Q: The target is an ImmA/IrrE family metallo-endopeptidase from Lactobacillus: MNYINQRNYNDLINWLMNYCLDNGIGAVLTNELPNDIGGKSYLIPANLVIVNNKWKNKMEVPFIFAHEIGHIFTGVPCSYHASITNNIKEETEANKFAIKLLRKYCTCNDIYFDNYYNFAQIFCIPKKYFYLVPDSQEDWILS

The starting minibinder is: MSREKRRVINFVRSKKNFDLLEVIVEKKNISKNIEEILKIFKEFNEEQKEVFKLFLKAYAKDDPELKELYEAVS

The predicted pose of the binder on its target:
């Protein structure tokens, strides 16, 4: 089994919720979003992150959560869609932030990977975003 | 968490309310949907009306259609 089992999933979700709390971001997982929306972020009137708790791939939810947090820090509010993004620059920056945030979680919890493919698979980063994961082996093998 | 932040979270948890806010936030088809938007707004309770107007005010500053809608519901 990968690092994301039920216990590690709950721990990661709670860590992300605490990250939001520490940064003045309102965060909620909800069952009421449309099934084609993974999450949504708002910068105004307040910093809010909404994540689809009924997302079709539960293991993608932590990345979607981190992605929406990324929109708070890096750009204009946007909805996470499974299909096509019309705002490539903003989505790229949000995904970069999400990857950095998940790496921070790993560092904080002594979770290490041999390479970025294992990292991306464990955190269920969608294949279309693999180009954003650093391919430097030195950053992943420091123990 | 602030009372206003809690109210906004509760508003956007409803699929119907979320879909309506996304029309405003993404500025999609406002002119085509304005009559339907006003019908839905009139069915809101007072808390929902306050949240909806808060979003309208925040997103209308540089959008004439949203300014017109905000004035219509204010």
């Amino acid at each position: 089994m990968n690092y994301i089992n039920q216990r590690n999933y709950n721990d990661l979700i709670n860590w992300l919720m605490n990250y939001c709390l520490d940064n003045g971001i309102g965060a909620v997982l909800t069952n009421e979003l449309p099934n084609d929306i993974g999450g949504k972020s708002y910068l105004i009137p307040a910093n809010l992150v909404i994540v689809n708790n009924k997302w079709k791939n539960k293991m993608e939810v932590p990345f979607i959560f981190a992605h929406e947090i990324g929109h708070i820090f890096t750009g204009v509010p946007c909805s996470y869609h499974a299909s096509i993004t019309n705002n490539i620059k903003e989505e790229t920056e949000a995904n970069k932030f999400a990857i950095k945030l998940l790496r921070k979680y790993c560092t904080c919890n002594d979770i290490y990977f041999d390479n970025y493919y294992n990292f991306a698979q464990i955190f269920c980063i969608p294949k279309k975003y693999f180009y954003l994961v650093p391919d430097s082996q030195e950053d992943w093998i420091l123990s | 968490m602030s009372r206003e932040k809690r109210r906004v979270i509760n508003f956007v948890r409803s699929k119907k309310n979320f879909d309506l806010l996304e029309v405003i936030v993404e500025k999609k088809n406002i002119s085509k949907n304005i009559e339907e938007i006003l019908k839905i707004f009139k069915e809101f309770n007072e808390e929902q009306k306050e949240v909806f107007k808060l979003f309208l005010k925040a997103y209308a500053k540089d959008d004439p259609e949203l300014k017109e809608l905000y004035e219509a519901v204010s």

A: Every structure and outcome here is computed, with nothing measured in a lab.

Q: The first candidate combines R13W, F18I and E26R. Binder R13, in helix 1, touches target V28. In helix 2, F18 lies against target L33, P34, I37 and K40, and E26 grazes that lysine. Is a firmer hold predicted?

A: No, a far weaker one. No reliable binding position emerges, so the blame can't be divided among the three.

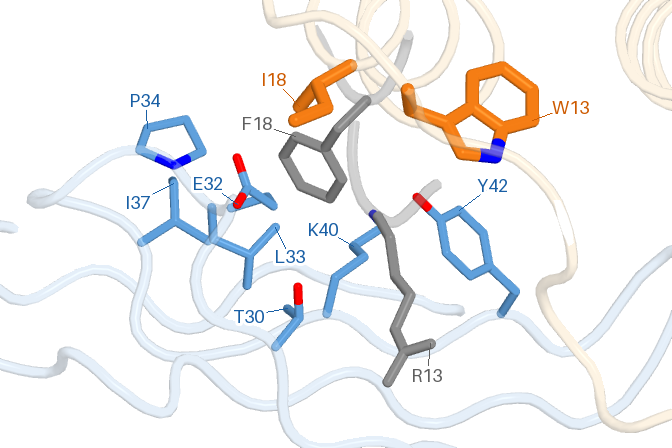
F18I and R13W on the earlier pose near target T30, L33, P34 and I37, with old side chains gray, new ones orange and target residues blue. These views use one predicted model apiece and draw its polar contacts as dashes; a bond that most other predictions lack is treated as absent in the text.

Q: Suppose K15R goes in alone, where the helix 2 lysine touches target P34. Is that a predicted upgrade?

A: No, a large downgrade. Although the charge is kept, the binder can't be placed with confidence, and the contacts don't explain why.

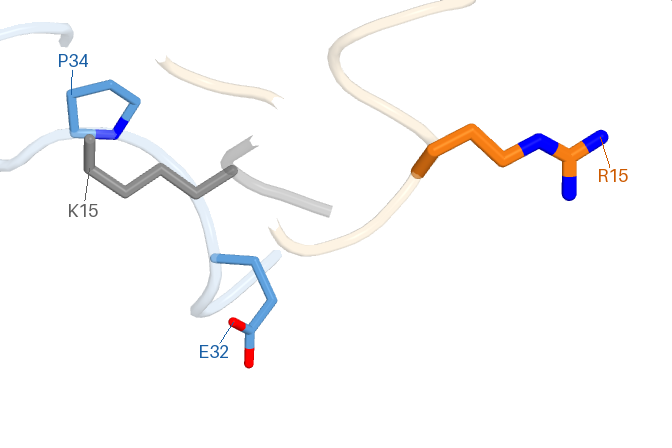
K15R on the earlier pose, near target E32 and P34.

Q: In helix 1, binder K5 hydrogen-bonds to the target's G24 backbone and touches its A46 and L48. R13 meets target V28, and K15 target P34. True or false: K5M, R13A and K15R together barely change predicted binding.

A: False; it improves, and this becomes the parent sequence. M5 rests on target G26 and L48, and A13 on target E32. R15 touches target P34 and I37 and forms a salt bridge with D36, while binder A58 gains target P45. Methionine plausibly suits the nonpolar strand surface, but no mutation earns individual credit. The effect of K15R evidently depends on the surrounding sequence.

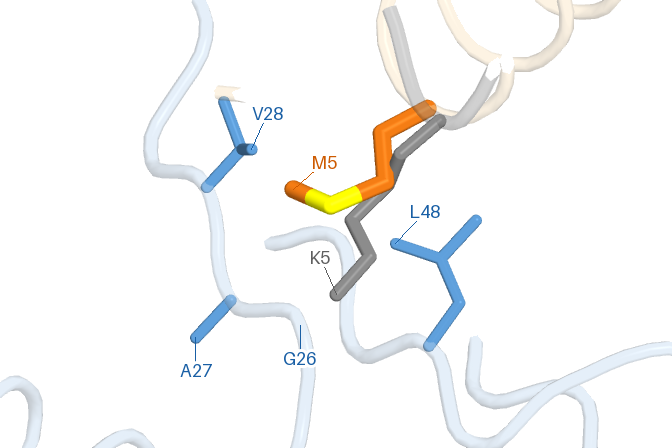
K5M near target G26 and L48, with the old binder laid onto the new pose.

Q: Binder F18 now touches target I37 and K40, E26 grazes that lysine, and loop residue D62 has no steady contact. Is a candidate with F18I, E26G and D62N worth synthesizing for tighter binding?

A: No, it is predicted to bind far worse. The binder shifts: I18 meets target L33, G26 and N62 make no lasting contact, and M5 and V8 lose target L48. A missing ring or a helix loosened by glycine could be responsible.

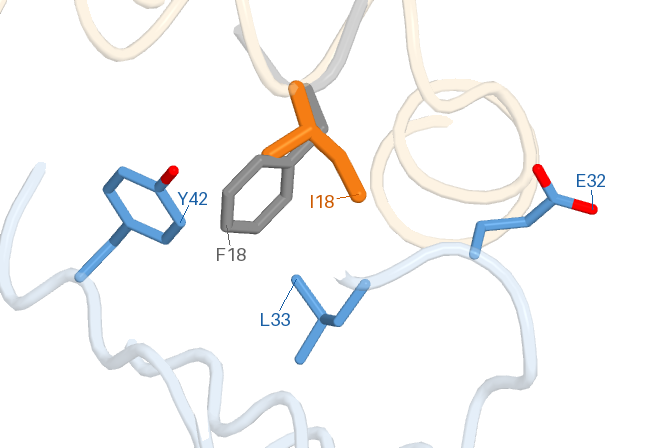
F18I near target E32, L33 and Y42, with the old binder laid onto the new pose.

Q: Binder I9, in helix 1, touches target V28, T30 and I50. Is complex formation favoured or disfavoured by I9L?

A: Favoured in the prediction, so it joins the parent sequence. L9 lies across target G26, A27, V28 and L48, and binder A13 picks up target T30. Leucine branches farther from the backbone, which may fit these strands better, and it generally suits helices.

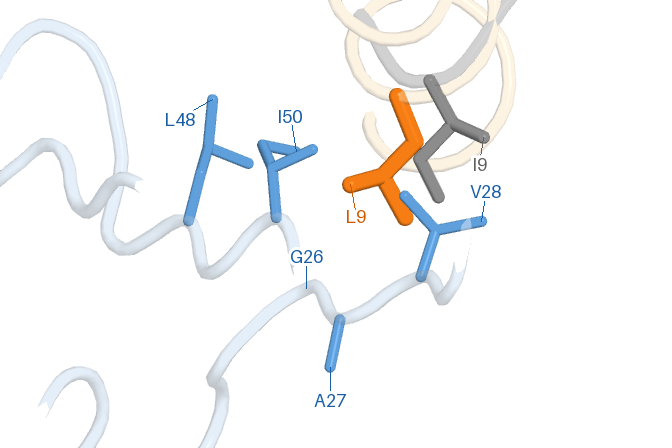
I9L near target G26, A27, V28 and L48, with the old binder laid onto the new pose.

Q: Binder D63 sits in a loop without steady target contact. With D63H, would the modelled hold be firmer?

A: No, far less firm, with no dependable bound arrangement. The interface contacts offer no explanation.

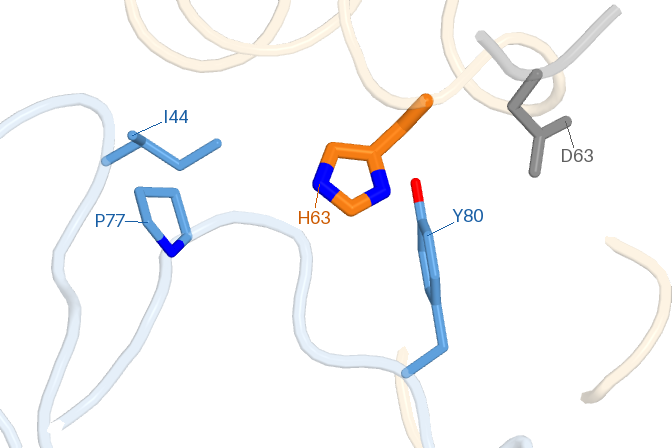
D63H on the earlier pose, near target I44, P77 and Y80.

Q: Suppose V8Q replaces the helix 1 valine that rests on target L48. Is that an upgrade?

A: No, a steep predicted downgrade, leaving the binder's placement uncertain. A polar amide probably makes a poor partner for leucine.

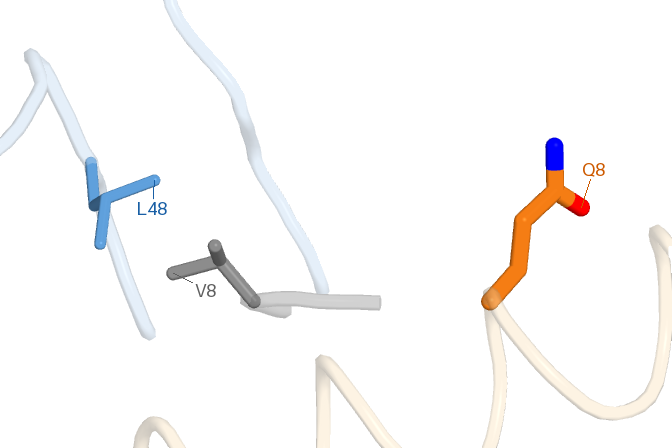
V8Q on the earlier pose, beside target L48.

Q: Binder D19, in helix 2, just brushes target P34. True or false: D19M changes predicted binding very little.

A: False; it improves, and the parent sequence takes D19M. M19 settles against target P34, while binder R15 leaves that proline and gains hydrogen bonds to the target backbone at E32 and L33. Methionine likely covers the nonpolar ring better than a carboxylate can.

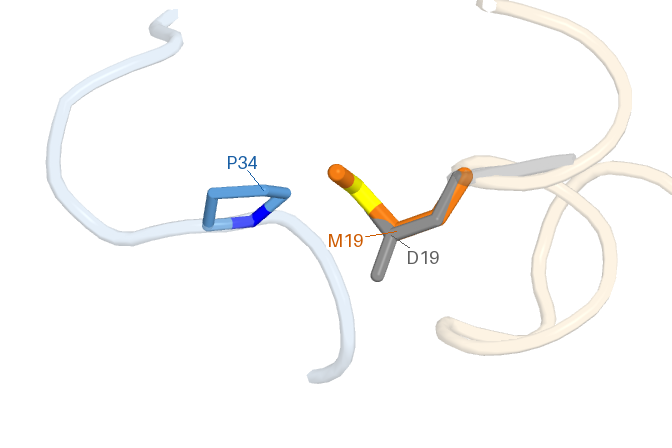
D19M beside target P34.

Q: Binder V12, in helix 1, contacts target I50. Is V12A worth making for tighter binding?

A: Probably not; predicted binding looks unchanged, so valine stays. A12 only skims target Y42 and I50, and binder M5 and V8 lose target L48. Binder A13 reaches target I50, perhaps compensating.

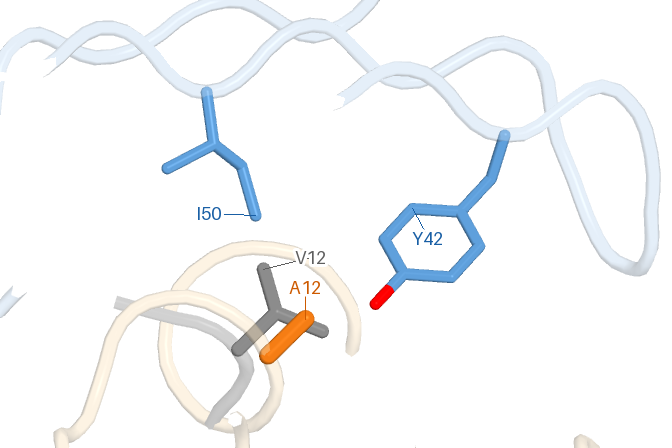
V12A near target Y42 and I50.

Q: Binder F55, in helix 4, sits against target Y42 and P45. Does F55N favour or disfavour the complex?

A: It strongly disfavours it in the prediction, and no convincing placement remains. Small, polar asparagine probably can't replace an aromatic ring against tyrosine and proline.

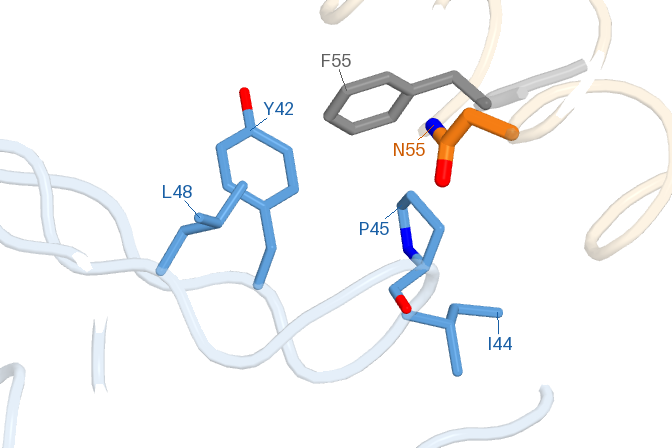
F55N on the earlier pose, near target Y42 and P45.

Q: Binder L9 covers target G26, A27, V28 and L48, loop residue S14 grazes target E32, and F18 meets target L33, P34, I37 and K40. Would L9N, S14I and F18Y together give a firmer hold?

A: No, a much weaker one is predicted, with the docking unresolved. Adding polar groups at two hydrophobic contacts may be costly, though the effects aren't separated.

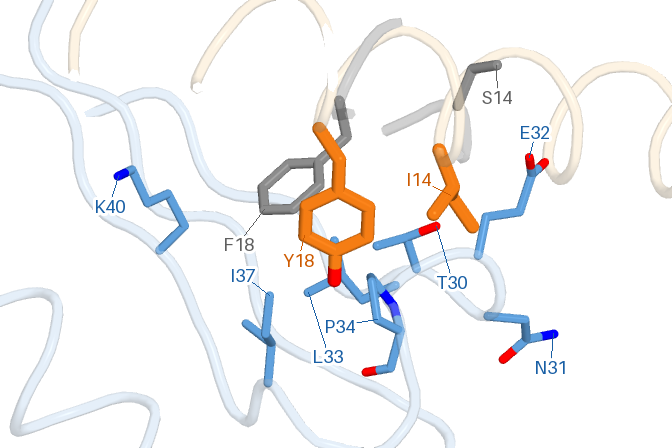
F18Y and S14I on the earlier pose, near target E32, L33, P34 and I37.

Q: Suppose K61E reverses a charge in helix 4, where the lysine has no regular target partner. Is that an upgrade?

A: No, more of a wash in the prediction, and it isn't kept. E61 finds no partner either, which may be why the charge matters little.

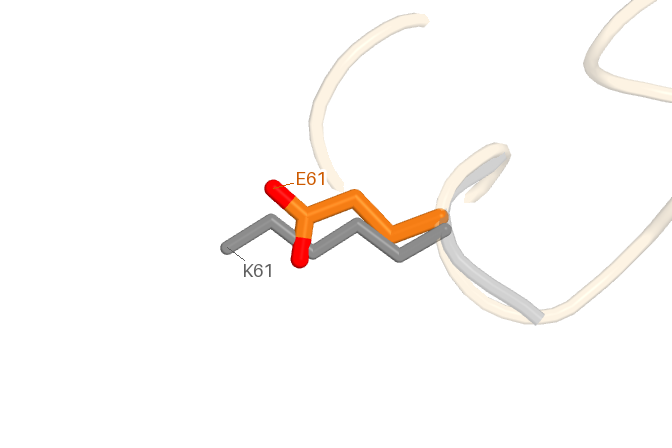
K61E, with no target residue close enough to draw.

Q: Binder E65, in helix 5, also lacks steady target contact. True or false: E65D hardly alters predicted binding.

A: True, and the parent sequence stays. Aspartate keeps the charge and remains off the interface, so the target presumably sees little difference.

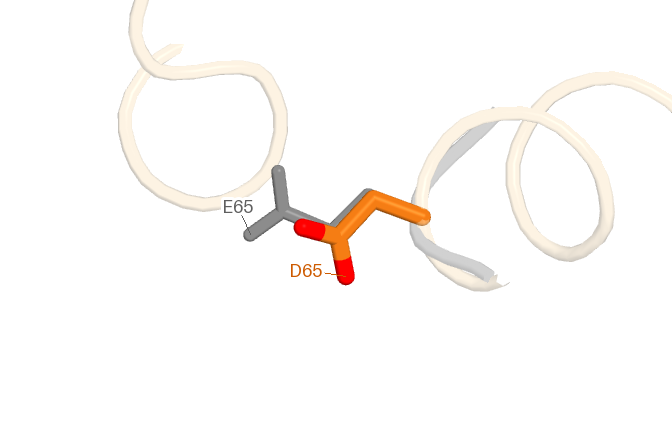
E65D, with no target residue near enough to show.

Q: Binder E22, in helix 2, forms a salt bridge with target K40. Is E22I worth synthesizing for a tighter complex?

A: No, expected binding is far worse. I22 makes no stable contact, and binder A58 loses target I44. The missing charge pair is the likely cause.

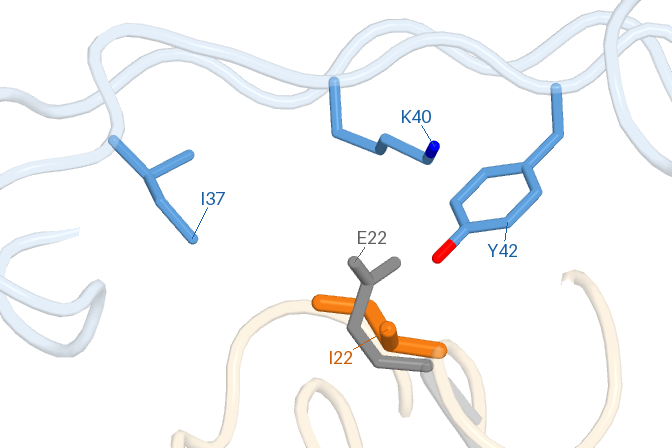
E22I near target I37, K40 and Y42.

Q: Binder Y59, in helix 4, leans on target I44 and hydrogen-bonds to its backbone. Is complex formation favoured or disfavoured by Y59F?

A: Neither; it is predicted to be about the same, so tyrosine stays. F59 loses the hydrogen bond but keeps target I44 and adds Y80, suggesting that the hydroxyl is dispensable.

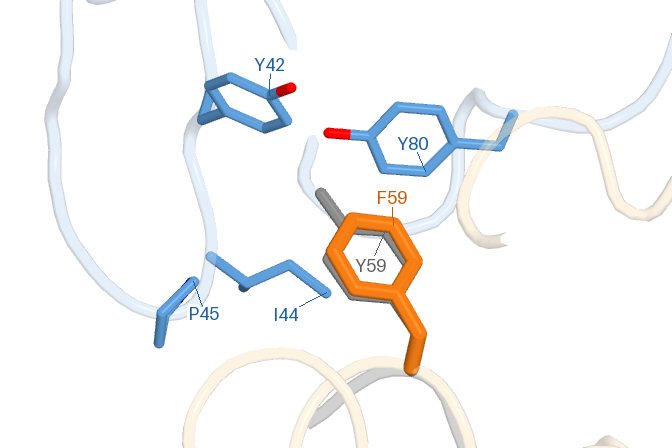
Y59F near target I44 and Y80.

Q: Binder V12 touches target I50, F18 the target patch around P34, and F55 target Y42 and P45. With V12F, F18M and F55Q, would the binder hold on more firmly?

A: No, far less firmly by prediction, and without a trustworthy pose. Crowding at position 12 or losing either native ring could contribute.

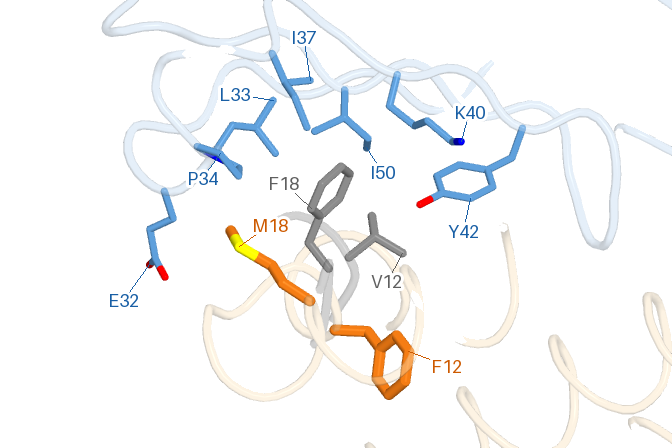
F18M and V12F on the earlier pose, near target L33, P34, Y42 and I50.

Q: Suppose M5L, L9W and F55Y go in together. Binder M5 and L9 share target G26 and L48, and F55 meets target Y42 and P45. Is that an upgrade?

A: No, a large predicted downgrade, with no clear binding position. Tryptophan may be too bulky for the strand surface, but the other mutations can't be cleared.

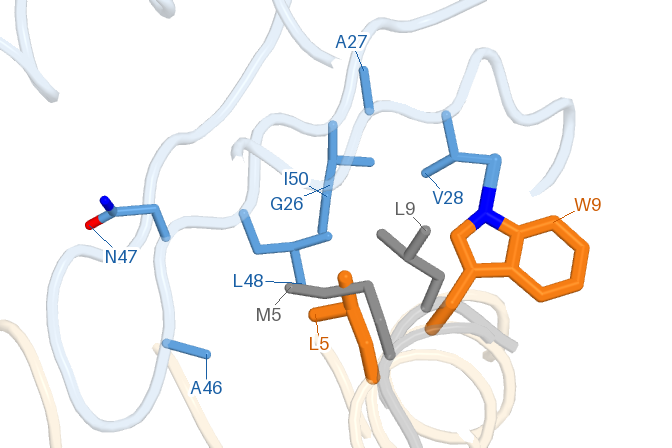
M5L and L9W near target G26, V28 and L48.

Q: Binder L9 lies on the target's strands, F55 on its Y42 and P45, and Y59 on its I44. True or false: L9N, F55L and Y59L together leave predicted binding much the same.

A: False; it deteriorates sharply, and the new contacts are uncertain. Packing probably suffers on both helices. L9N appears in two poor candidates, though never alone.

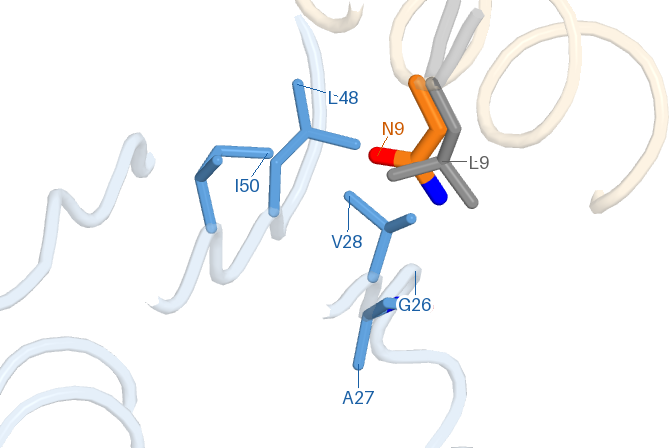
L9N on the earlier pose, near target G26, V28 and L48.

Q: Is F18M alone worth making for tighter binding, where the phenylalanine touches target L33, P34, I37 and K40?

A: No, it is predicted to bind far worse. M18 keeps target L33 and K40 but loses P34 and I37, and binder R15 loses its hydrogen bonds to target E32. A flexible chain apparently can't fill this site as a broad ring does.

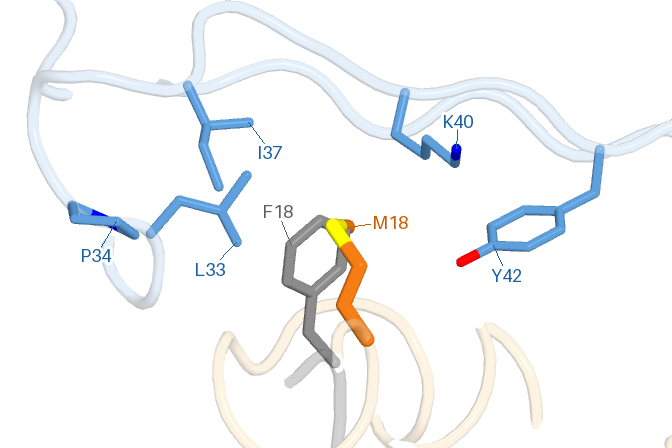
F18M near target L33, P34, I37 and K40.

Q: Which sequence comes out best overall?

A: The one carrying K5M, I9L, R13A, K15R and D19M, which has a confidently modelled interface and far better predicted binding than the start: MSREMRRVLNFVASRKNFMLLEVIVEKKNISKNIEEILKIFKEFNEEQKEVFKLFLKAYAKDDPELKELYEAVS

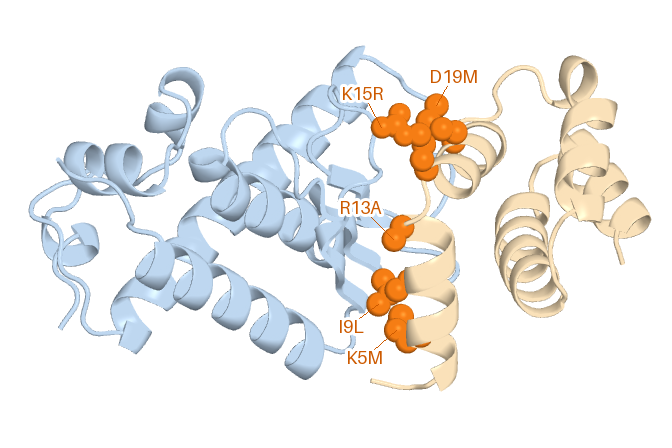
The final complex, with the target pale blue, the binder pale orange and side chains that differ from the start as orange spheres.

Q: What does this target want from a binder?

A: The predictions favour a largely hydrophobic face built from three helices. In helix 1, M5, V8, L9 and V12 cover the target's strands around G26, V28, L48 and I50. Leucine beats isoleucine at position 9, alanine is tolerated at 12, and small A13 sits against target T30.

In helix 2, they favour phenylalanine at 18, methionine at 19 against target P34, and glutamate at 22 to pair with target K40. Binder R15 bonds to the target backbone, but fares well only alongside other mutations. In helix 4, they favour F55 against target Y42 and P45, with tyrosine or phenylalanine at 59 against target I44.

They argue against polar amides at binder positions 8 and 55, replacing F18, and removing the charge at 22. Away from the interface, K61E and E65D look neutral while D63H looks very harmful, so a residue without target contacts isn't automatically safe to change.